# Nanobody replacements at the surface of a TerB family protein

The target was a TerB family tellurite resistance protein from Gammaproteobacteria, possibly a single domain of it: MTEKEYAIHMIRWINKLGLPDIEPAKRAFFMAKSFWKEGNTENFEAIKNELWLWVDNNGGPRITSERDMVIVRMIMCVASEDVTEVRDMGFFEDLLVSLGFSYDEAYEGTE

The starting binder was a 113-residue nanobody: EVQLVESGGGVVQPGGSLRLSCVASRIRISSSTTAWYRQTPGNQRDWLATIFTKGETNYADSVKGRFTVSRDNAKNTVYLQMNSLRPEDTALYYCRDTFGDYWGQGTLVTVSS

Co-folded model of the target and the binder:
């Protein structure tokens, strides 16, 4: 998968799961769609900092039993100009497994 | 604060083997995703291998079949077994906790005759 194809793949998953009622996460996801689907210029530095602050204030990044936290972390994967590392590692797929999907389901359509 | 400490680097001949260790504190490795990276001077860090929370593993094509990531939950340690080493594997090797984006200090591997 190209970076763009993989980013769109991640956006599809997040749409399927539903956005949490968390304002900076909604804005980050909108920016990600703007960048990857519409080709607009976006600067993710500030929104990523806002999301890390939310994560830190809401129990930290390791709470995989909390659906909203996991989805925020999934949004952070695609709220970036470069998704090569996430794609190659399979970190997004690991987050899906945290939500109860199998590895086969999480990787479906990526190759 | 989470700390990761790599060890086991050294000088080895081409074709040789090394096992790197990444000892974690203030997290449980069994509840985290840990990755190995390497870096040569003037370049970005290259992803090599990941061990996921549930124990599944994934590898970069450049090391698949030669490197193996594993962990020992009782010792809170992640390992990278490196076999059939080549001069191009010479690098500073890091472990990373991907959930919190924490990095170790790195351990140097030199593959030279």
């Amino acid at each position: 998968m190209t970076e763009k194809e993989y980013a769109i793949h991640m956006i599809r998953w997040i749409n399927k799961l539903g956005l949490p009622d968390i304002e900076p996460a909604k804005r980050a996801f909108f920016m990600a769609k703007s960048f990857w689907k519409e080709g607009n210029t976006e600067n993710f530095e500030a929104i990523k900092n806002e999301l890390w602050l939310w994560v830190d204030n809401n129990g930290g990044p390791r709470i995989t039993s909390e659906r909203d936290m996991v989805i925020v972390r999934m949004i952070m994967c695609v709220a970036s100009e470069d998704v090569t590392e996430v794609r190659d590692m399979g970190f997004f797929e690991d987050l899906l497994v945290s939500l109860g999907f199998s590895y086969d389901e999480a990787y479906e359509g990526t190759e | 604060e989470v700390q990761l400490v790599e060890s086991g680097g050294g000088v080895v001949q081409p074709g040789g083997s090394l096992r790197l260790s990444c000892v974690a504190s203030r997290i449980r490795i069994s509840s985290s995703t840990t990755a190995w990276y390497r870096q040569t001077p003037g370049n970005q860090r290259d992803w090599l291998a990941t061990i996921f929370t549930k124990g599944e593993t994934n590898y970069a094509d450049s090391v698949k079949g030669r490197f193996t990531v594993s962990r020992d939950n009782a010792k809170n340690t992640v390992y990278l077994q490196m076999n059939s080493l080549r001069p191009e594997d010479t690098a500073l090797y890091y472990c990373r906790d991907t959930f919190g984006d924490y990095w170790g200090q790195g351990t140097l591997v030199t593959v030279s005759s």

The site was largely helical. It mixed nonpolar target residues, such as Met89, Phe91 and Val97, with acidic Glu85 and Asp94, while a loop supplied basic Arg62. The nanobody met it with its three binding loops (CDR1 to CDR3) and part of its framework. Residues are numbered sequentially along each chain, not by an antibody scheme.

All structures and binding outcomes were computed, and none was measured. Each design made replacements in the template, the best binder so far.

## 1. Thr53 to Pro

Changing Thr53 to Pro in CDR2 was predicted to worsen binding. The threonine had only grazed target Asp94, and the variant could not be placed reliably, so the contacts left the loss unexplained.

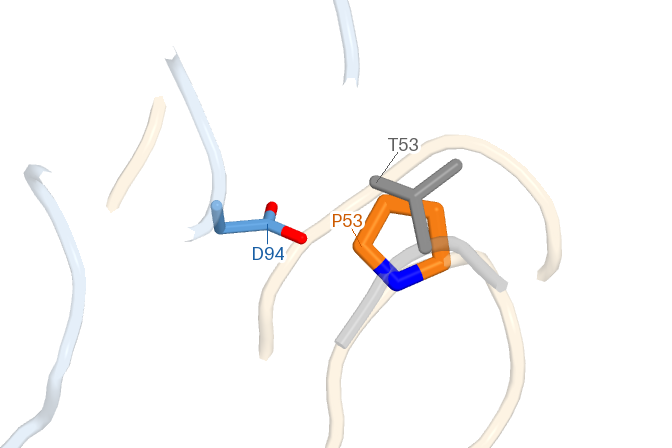
Thr53 to Pro near target Asp94, with the old side chain gray, the new one orange and the target residue blue. The close-ups each come from a single predicted structure, whose polar contacts are dashed; a bond that most other predictions lack is treated as absent in the text.

## 2. Ser32 to Arg

Ser32 to Arg in CDR1 was expected to reduce affinity. Serine had hydrogen-bonded to target Arg62. No dependable complex emerged, perhaps because the replacement brought two positive charges together.

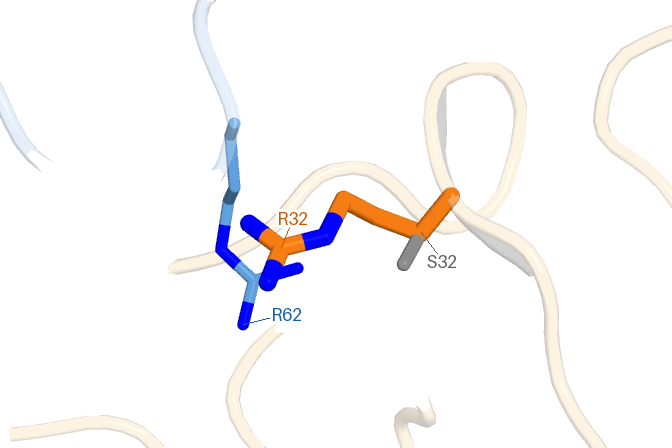
Ser32 to Arg, overlaid on the template's pose beside target Arg62.

## 3. Phe52 to Leu

With Phe52 to Leu in CDR2, the design was predicted to bind far better and became the template. Leucine kept the contacts with target Gly90 and Asp94 and added Tyr103. Nearby, binder Thr50 reached target Met89, and binder Thr53 gained backbone and side-chain hydrogen bonds to target Asp94, although binder Asn58 lost its bond to the target's Asp88 backbone. The smaller side chain probably let CDR2 settle closer.

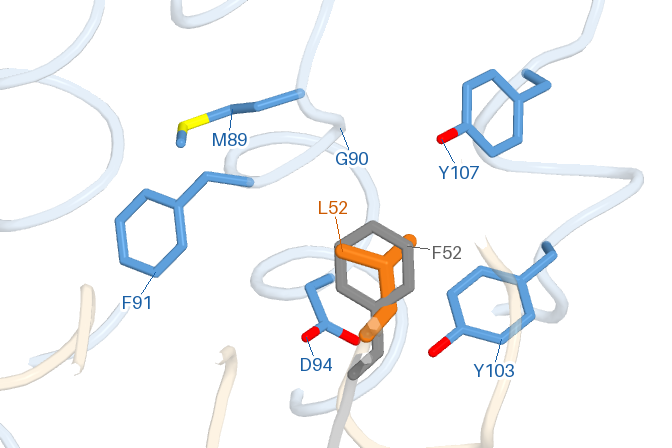
Phe52 to Leu among target Gly90, Asp94 and Tyr103.

## 4. Arg96 to Tyr and Phe99 to Asn

Arg96 to Tyr and Phe99 to Asn, both in CDR3, were expected to reduce affinity sharply. Arginine had formed a salt bridge with target Glu85, while phenylalanine had rested against target Arg62, Thr64 and Phe91. The variant's placement was uncertain, and either replacement could have been responsible.

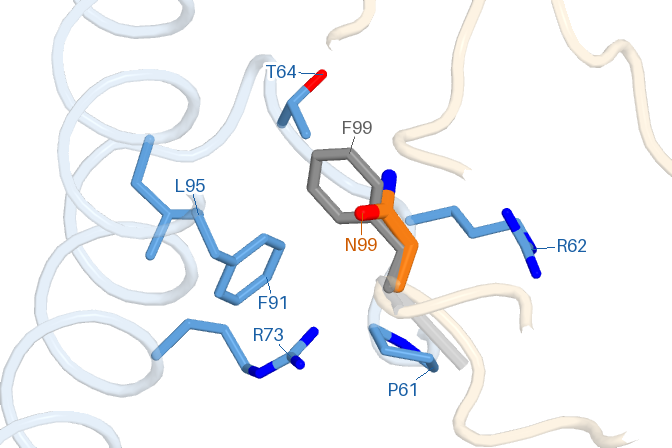
Phe99 to Asn, overlaid on the template's pose near target Arg62, Thr64 and Phe91.

## 5. Phe99 to Tyr

Phe99 to Tyr gave a design predicted to bind far worse, with no reliable bound arrangement. Tyrosine added only a hydroxyl, suggesting that the space by target Arg62, Thr64 and Phe91 tolerated a polar ring tip poorly.

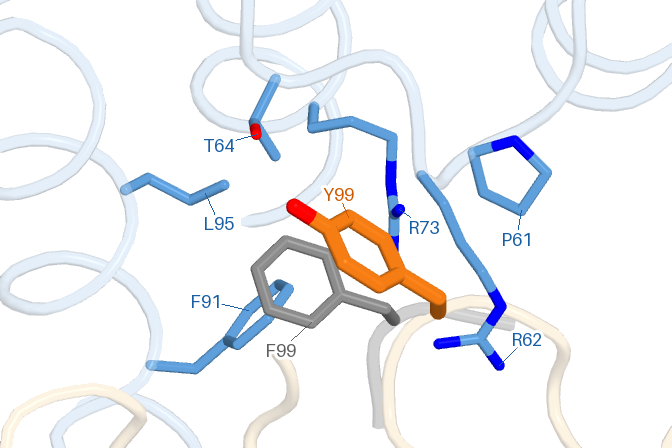
Phe99 to Tyr, overlaid on the template's pose near target Thr64, Phe91 and Leu95.

## 6. Leu52 to Ile

Leu52 to Ile in CDR2 greatly lowered the expected affinity. Leucine had fitted against target Gly90, Asp94 and Tyr103, whereas its isomer yielded no trustworthy complex. Unlike leucine and phenylalanine, isoleucine branches next to the backbone, which may have crowded the loop.

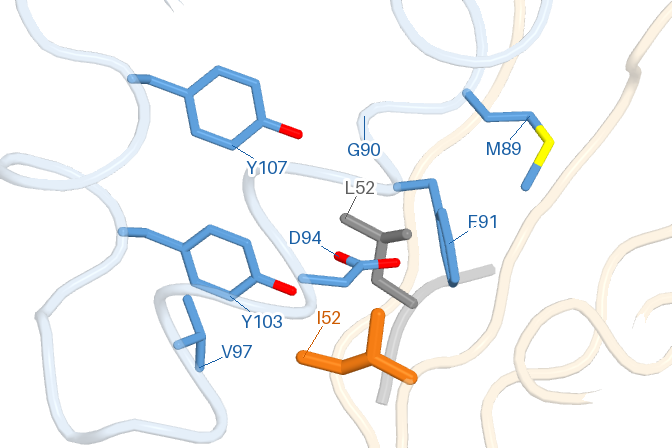
Leu52 to Ile beside target Gly90, Asp94 and Tyr103.

## 7. Thr33 to Val and Lys54 to Asp

Pairing Thr33 to Val in CDR1 with Lys54 to Asp in CDR2 made predicted binding far worse and left the pose unclear. Valine lacked the hydroxyl that had bonded to target Asp94. Aspartate put a short acid where lysine had lain along target Val97 and Tyr103. The two effects were not separated.

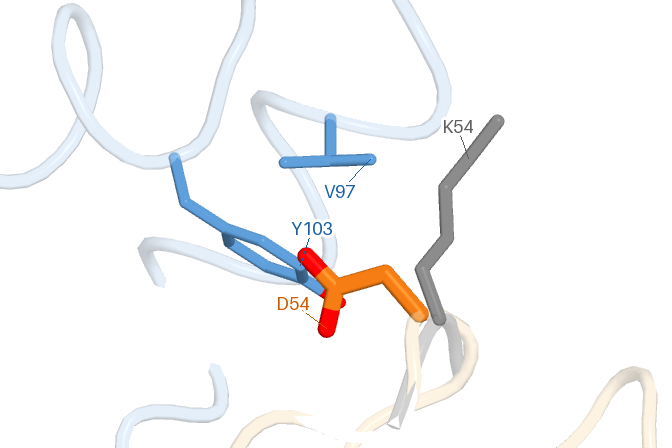
Lys54 to Asp, overlaid on the template's pose by target Val97 and Tyr103.

## 8. Ile27 to Gln

Ile27 to Gln in CDR1 was expected to reduce affinity greatly. Glutamine retained isoleucine's contact with target Arg62 and added a hydrogen bond to it, so the contacts did not account for the drop.

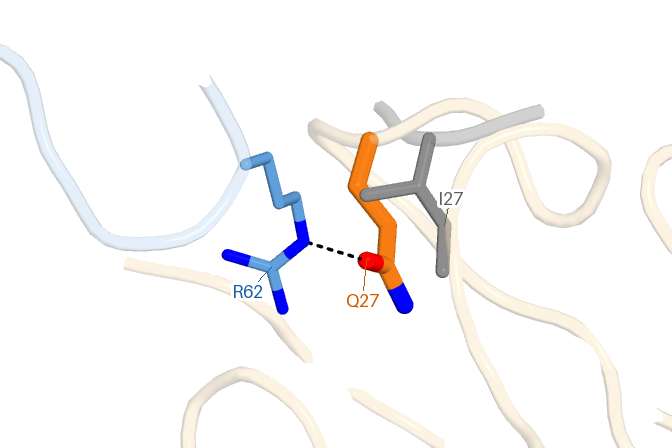
Ile27 to Gln next to target Arg62.

## 9. Thr53 to Ser

After Thr53 to Ser in CDR2, the nanobody was predicted to bind far worse and could not be positioned with confidence. Threonine had hydrogen-bonded to target Asp94. Since serine also offered a hydroxyl, the missing methyl group may have helped shape the loop.

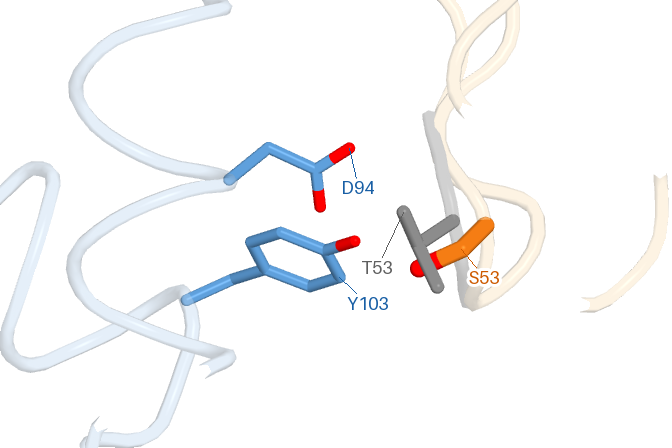
Thr53 to Ser, overlaid on the template's pose near target Asp94 and Tyr103.

## 10. Phe99 to Trp

Phe99 to Trp in CDR3 left predicted binding about the same, and the template kept phenylalanine. Tryptophan preserved the backbone hydrogen bond to target Arg73 and the contacts with target Thr64 and Phe91, trading Arg62 for Leu95. Size alone therefore seemed unlikely to explain the tyrosine result.

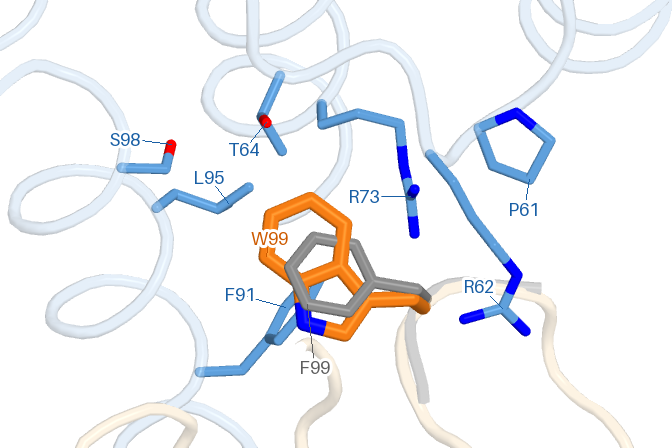
Phe99 to Trp among target Thr64, Arg73, Phe91 and Leu95.

## 11. Thr98 to Met

Thr98 to Met in CDR3 was expected to enhance affinity and was carried forward. Both residues touched target Met89 and Phe91 and made a backbone hydrogen bond to target Arg73. The longer, less polar methionine plausibly covered the same hydrophobic patch more fully.

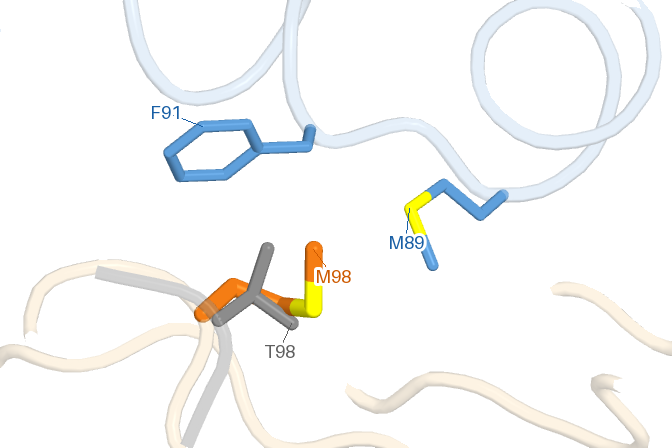
Thr98 to Met beside target Met89 and Phe91.

## 12. Ile27 to Asp

The design with Ile27 to Asp in CDR1 was predicted to bind worse. Aspartate stayed against target Arg62 and gained a salt bridge to it. As with glutamine, the contacts offered no explanation, though stripping water from a polar group may have cost more than the new interaction returned.

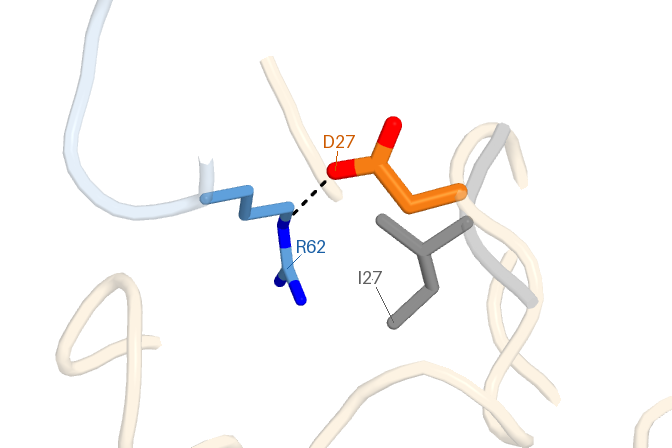
Ile27 to Asp next to target Arg62.

## 13. Phe99 to Tyr and Asp101 to Gly

Together, Phe99 to Tyr and Asp101 to Gly in CDR3 were expected to reduce affinity steeply. No convincing complex was found. Glycine removed a side chain that had touched target Trp52, but tyrosine alone had already caused a large loss, so glycine's share remained unknown.

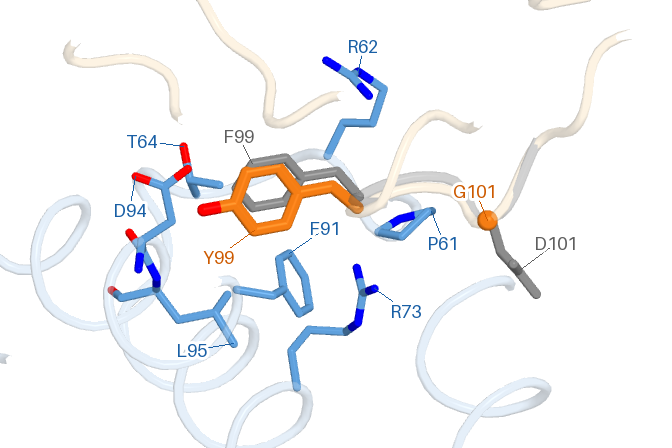
Phe99 to Tyr and Asp101 to Gly, overlaid on the template's pose near target Arg62, Arg73 and Phe91.

## 14. Gly100 to Pro

Gly100 to Pro in CDR3 made predicted binding much worse. Glycine had only brushed target Pro61 and Arg62. Proline gained a backbone hydrogen bond to target Arg73, but binder Asp97 lost its salt bridge to target Arg62. Binder Leu52 and Asn58 also lost interactions with target Gly90 and Tyr107, respectively, suggesting that the stiffer loop shifted the whole nanobody.

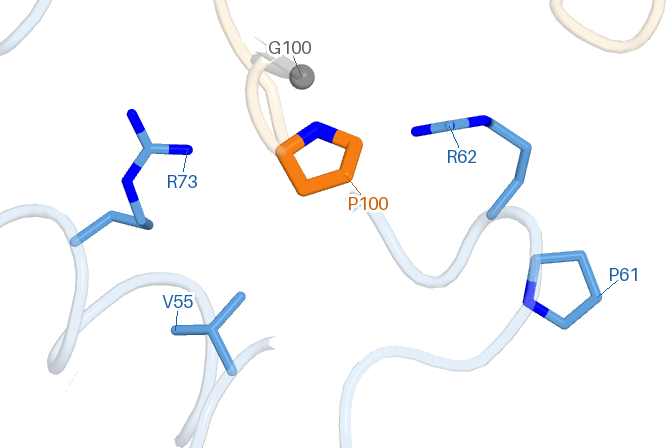
Gly100 to Pro near target Pro61, Arg62 and Arg73.

## 15. Thr53 to Phe

Replacing Thr53 with Phe in CDR2 was expected to reduce affinity. The ring lay against target Asp94, Val97 and Ser98, and the backbone bond to Asp94 survived, but the side-chain bond was gone. The added packing apparently did not compensate.

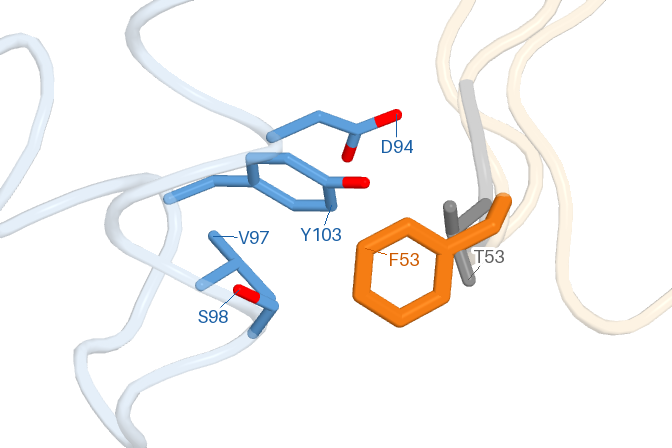
Thr53 to Phe beside target Asp94, Val97 and Ser98.

## 16. Thr53 to Met and Glu56 to Phe

With Thr53 to Met and Glu56 to Phe in CDR2, the design was predicted to bind better, and both entered the template. Methionine gave up the side-chain bond and reached target Asp94, Val97 and Ser98, as phenylalanine had. Binder Phe56 took over glutamate's contact with target Tyr103. A more flexible fit at 53, aromatic pairing at 56, or both could have supplied the gain.

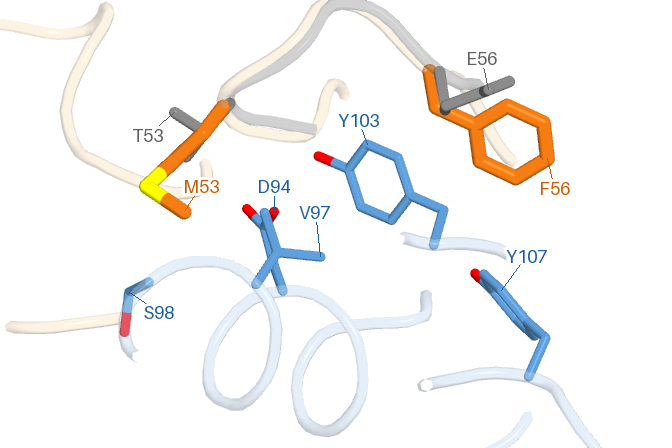
Thr53 to Met and Glu56 to Phe near target Asp94, Val97, Ser98 and Tyr103.

## 17. Thr50 to Trp

Thr50 to Trp in CDR2 brought a large fall in expected affinity. Threonine had sat against target Met89. The variant had no well-defined placement, probably because there was too little room for tryptophan.

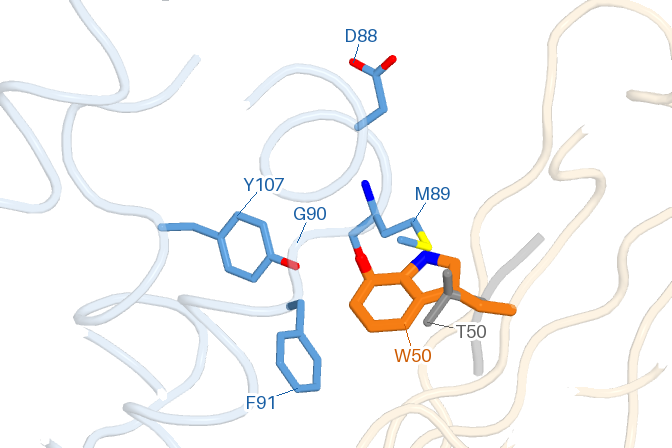
Thr50 to Trp near target Asp88, Met89 and Gly90.

## 18. Thr33 to Pro

Thr33 to Pro in CDR1 left expected affinity essentially unchanged and was not kept. Proline touched target Asp94 but lost the hydrogen bond to it and the contact with target Phe91. Binder Met98 and Asp101 also lost interactions with target Arg73 and Trp52, respectively. New hydrogen bonds, from binder Arg28 and Ser31 to target Arg62 and from binder Met53 to target Tyr103, may have offset this.

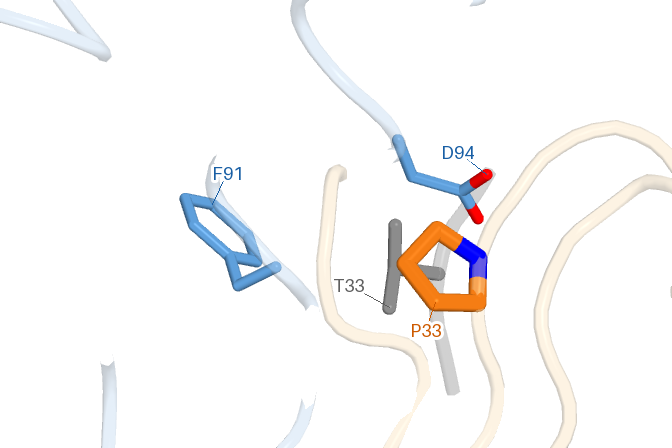
Thr33 to Pro beside target Phe91 and Asp94.

## The resulting binder and the target's preferences

Design 16 was the best overall and was predicted to bind far better than the start. It carried Phe52 to Leu, Thr53 to Met, Glu56 to Phe and Thr98 to Met, and its interface was modelled with confidence.

Its sequence was: EVQLVESGGGVVQPGGSLRLSCVASRIRISSSTTAWYRQTPGNQRDWLATILMKGFTNYADSVKGRFTVSRDNAKNTVYLQMNSLRPEDTALYYCRDMFGDYWGQGTLVTVSS

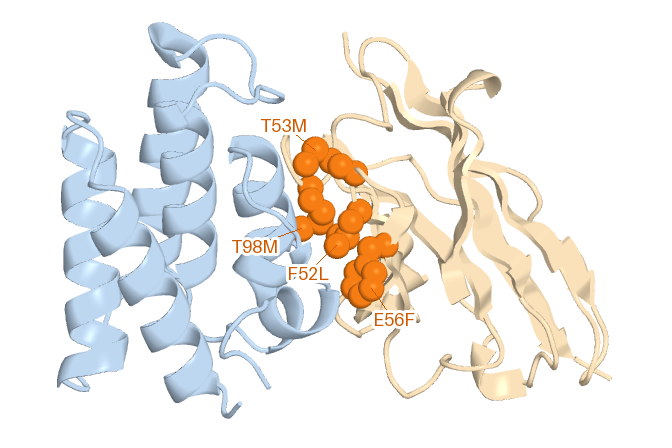
The whole final complex, with the target pale blue, the binder pale orange and side chains differing from the start as orange spheres.

The predictions favored well-fitted nonpolar side chains in two binder loops. In CDR3, that meant methionine at 98 over target Met89 and Phe91, with phenylalanine or tryptophan at 99 and flexible glycine at 100. In CDR2, it meant leucine at 52 and, as a pair, Met53 and Phe56, which with Lys54 covered target Asp94, Val97 and Tyr103. Around these, binder Tyr37 and Arg96 made polar contacts with target Glu85, and binder Trp47 and Asn58 met target Met89, though none of these four was tested alone.

The predictions argued against great bulk at binder position 50, isoleucine at 52, proline, serine or phenylalanine at 53, tyrosine at 99 and proline at 100. Near target Arg62, they disfavored arginine at 32 and preferred isoleucine at 27 to either polar replacement. Overall, they favored matching the shape of this surface over simply adding a hydrogen bond or salt bridge.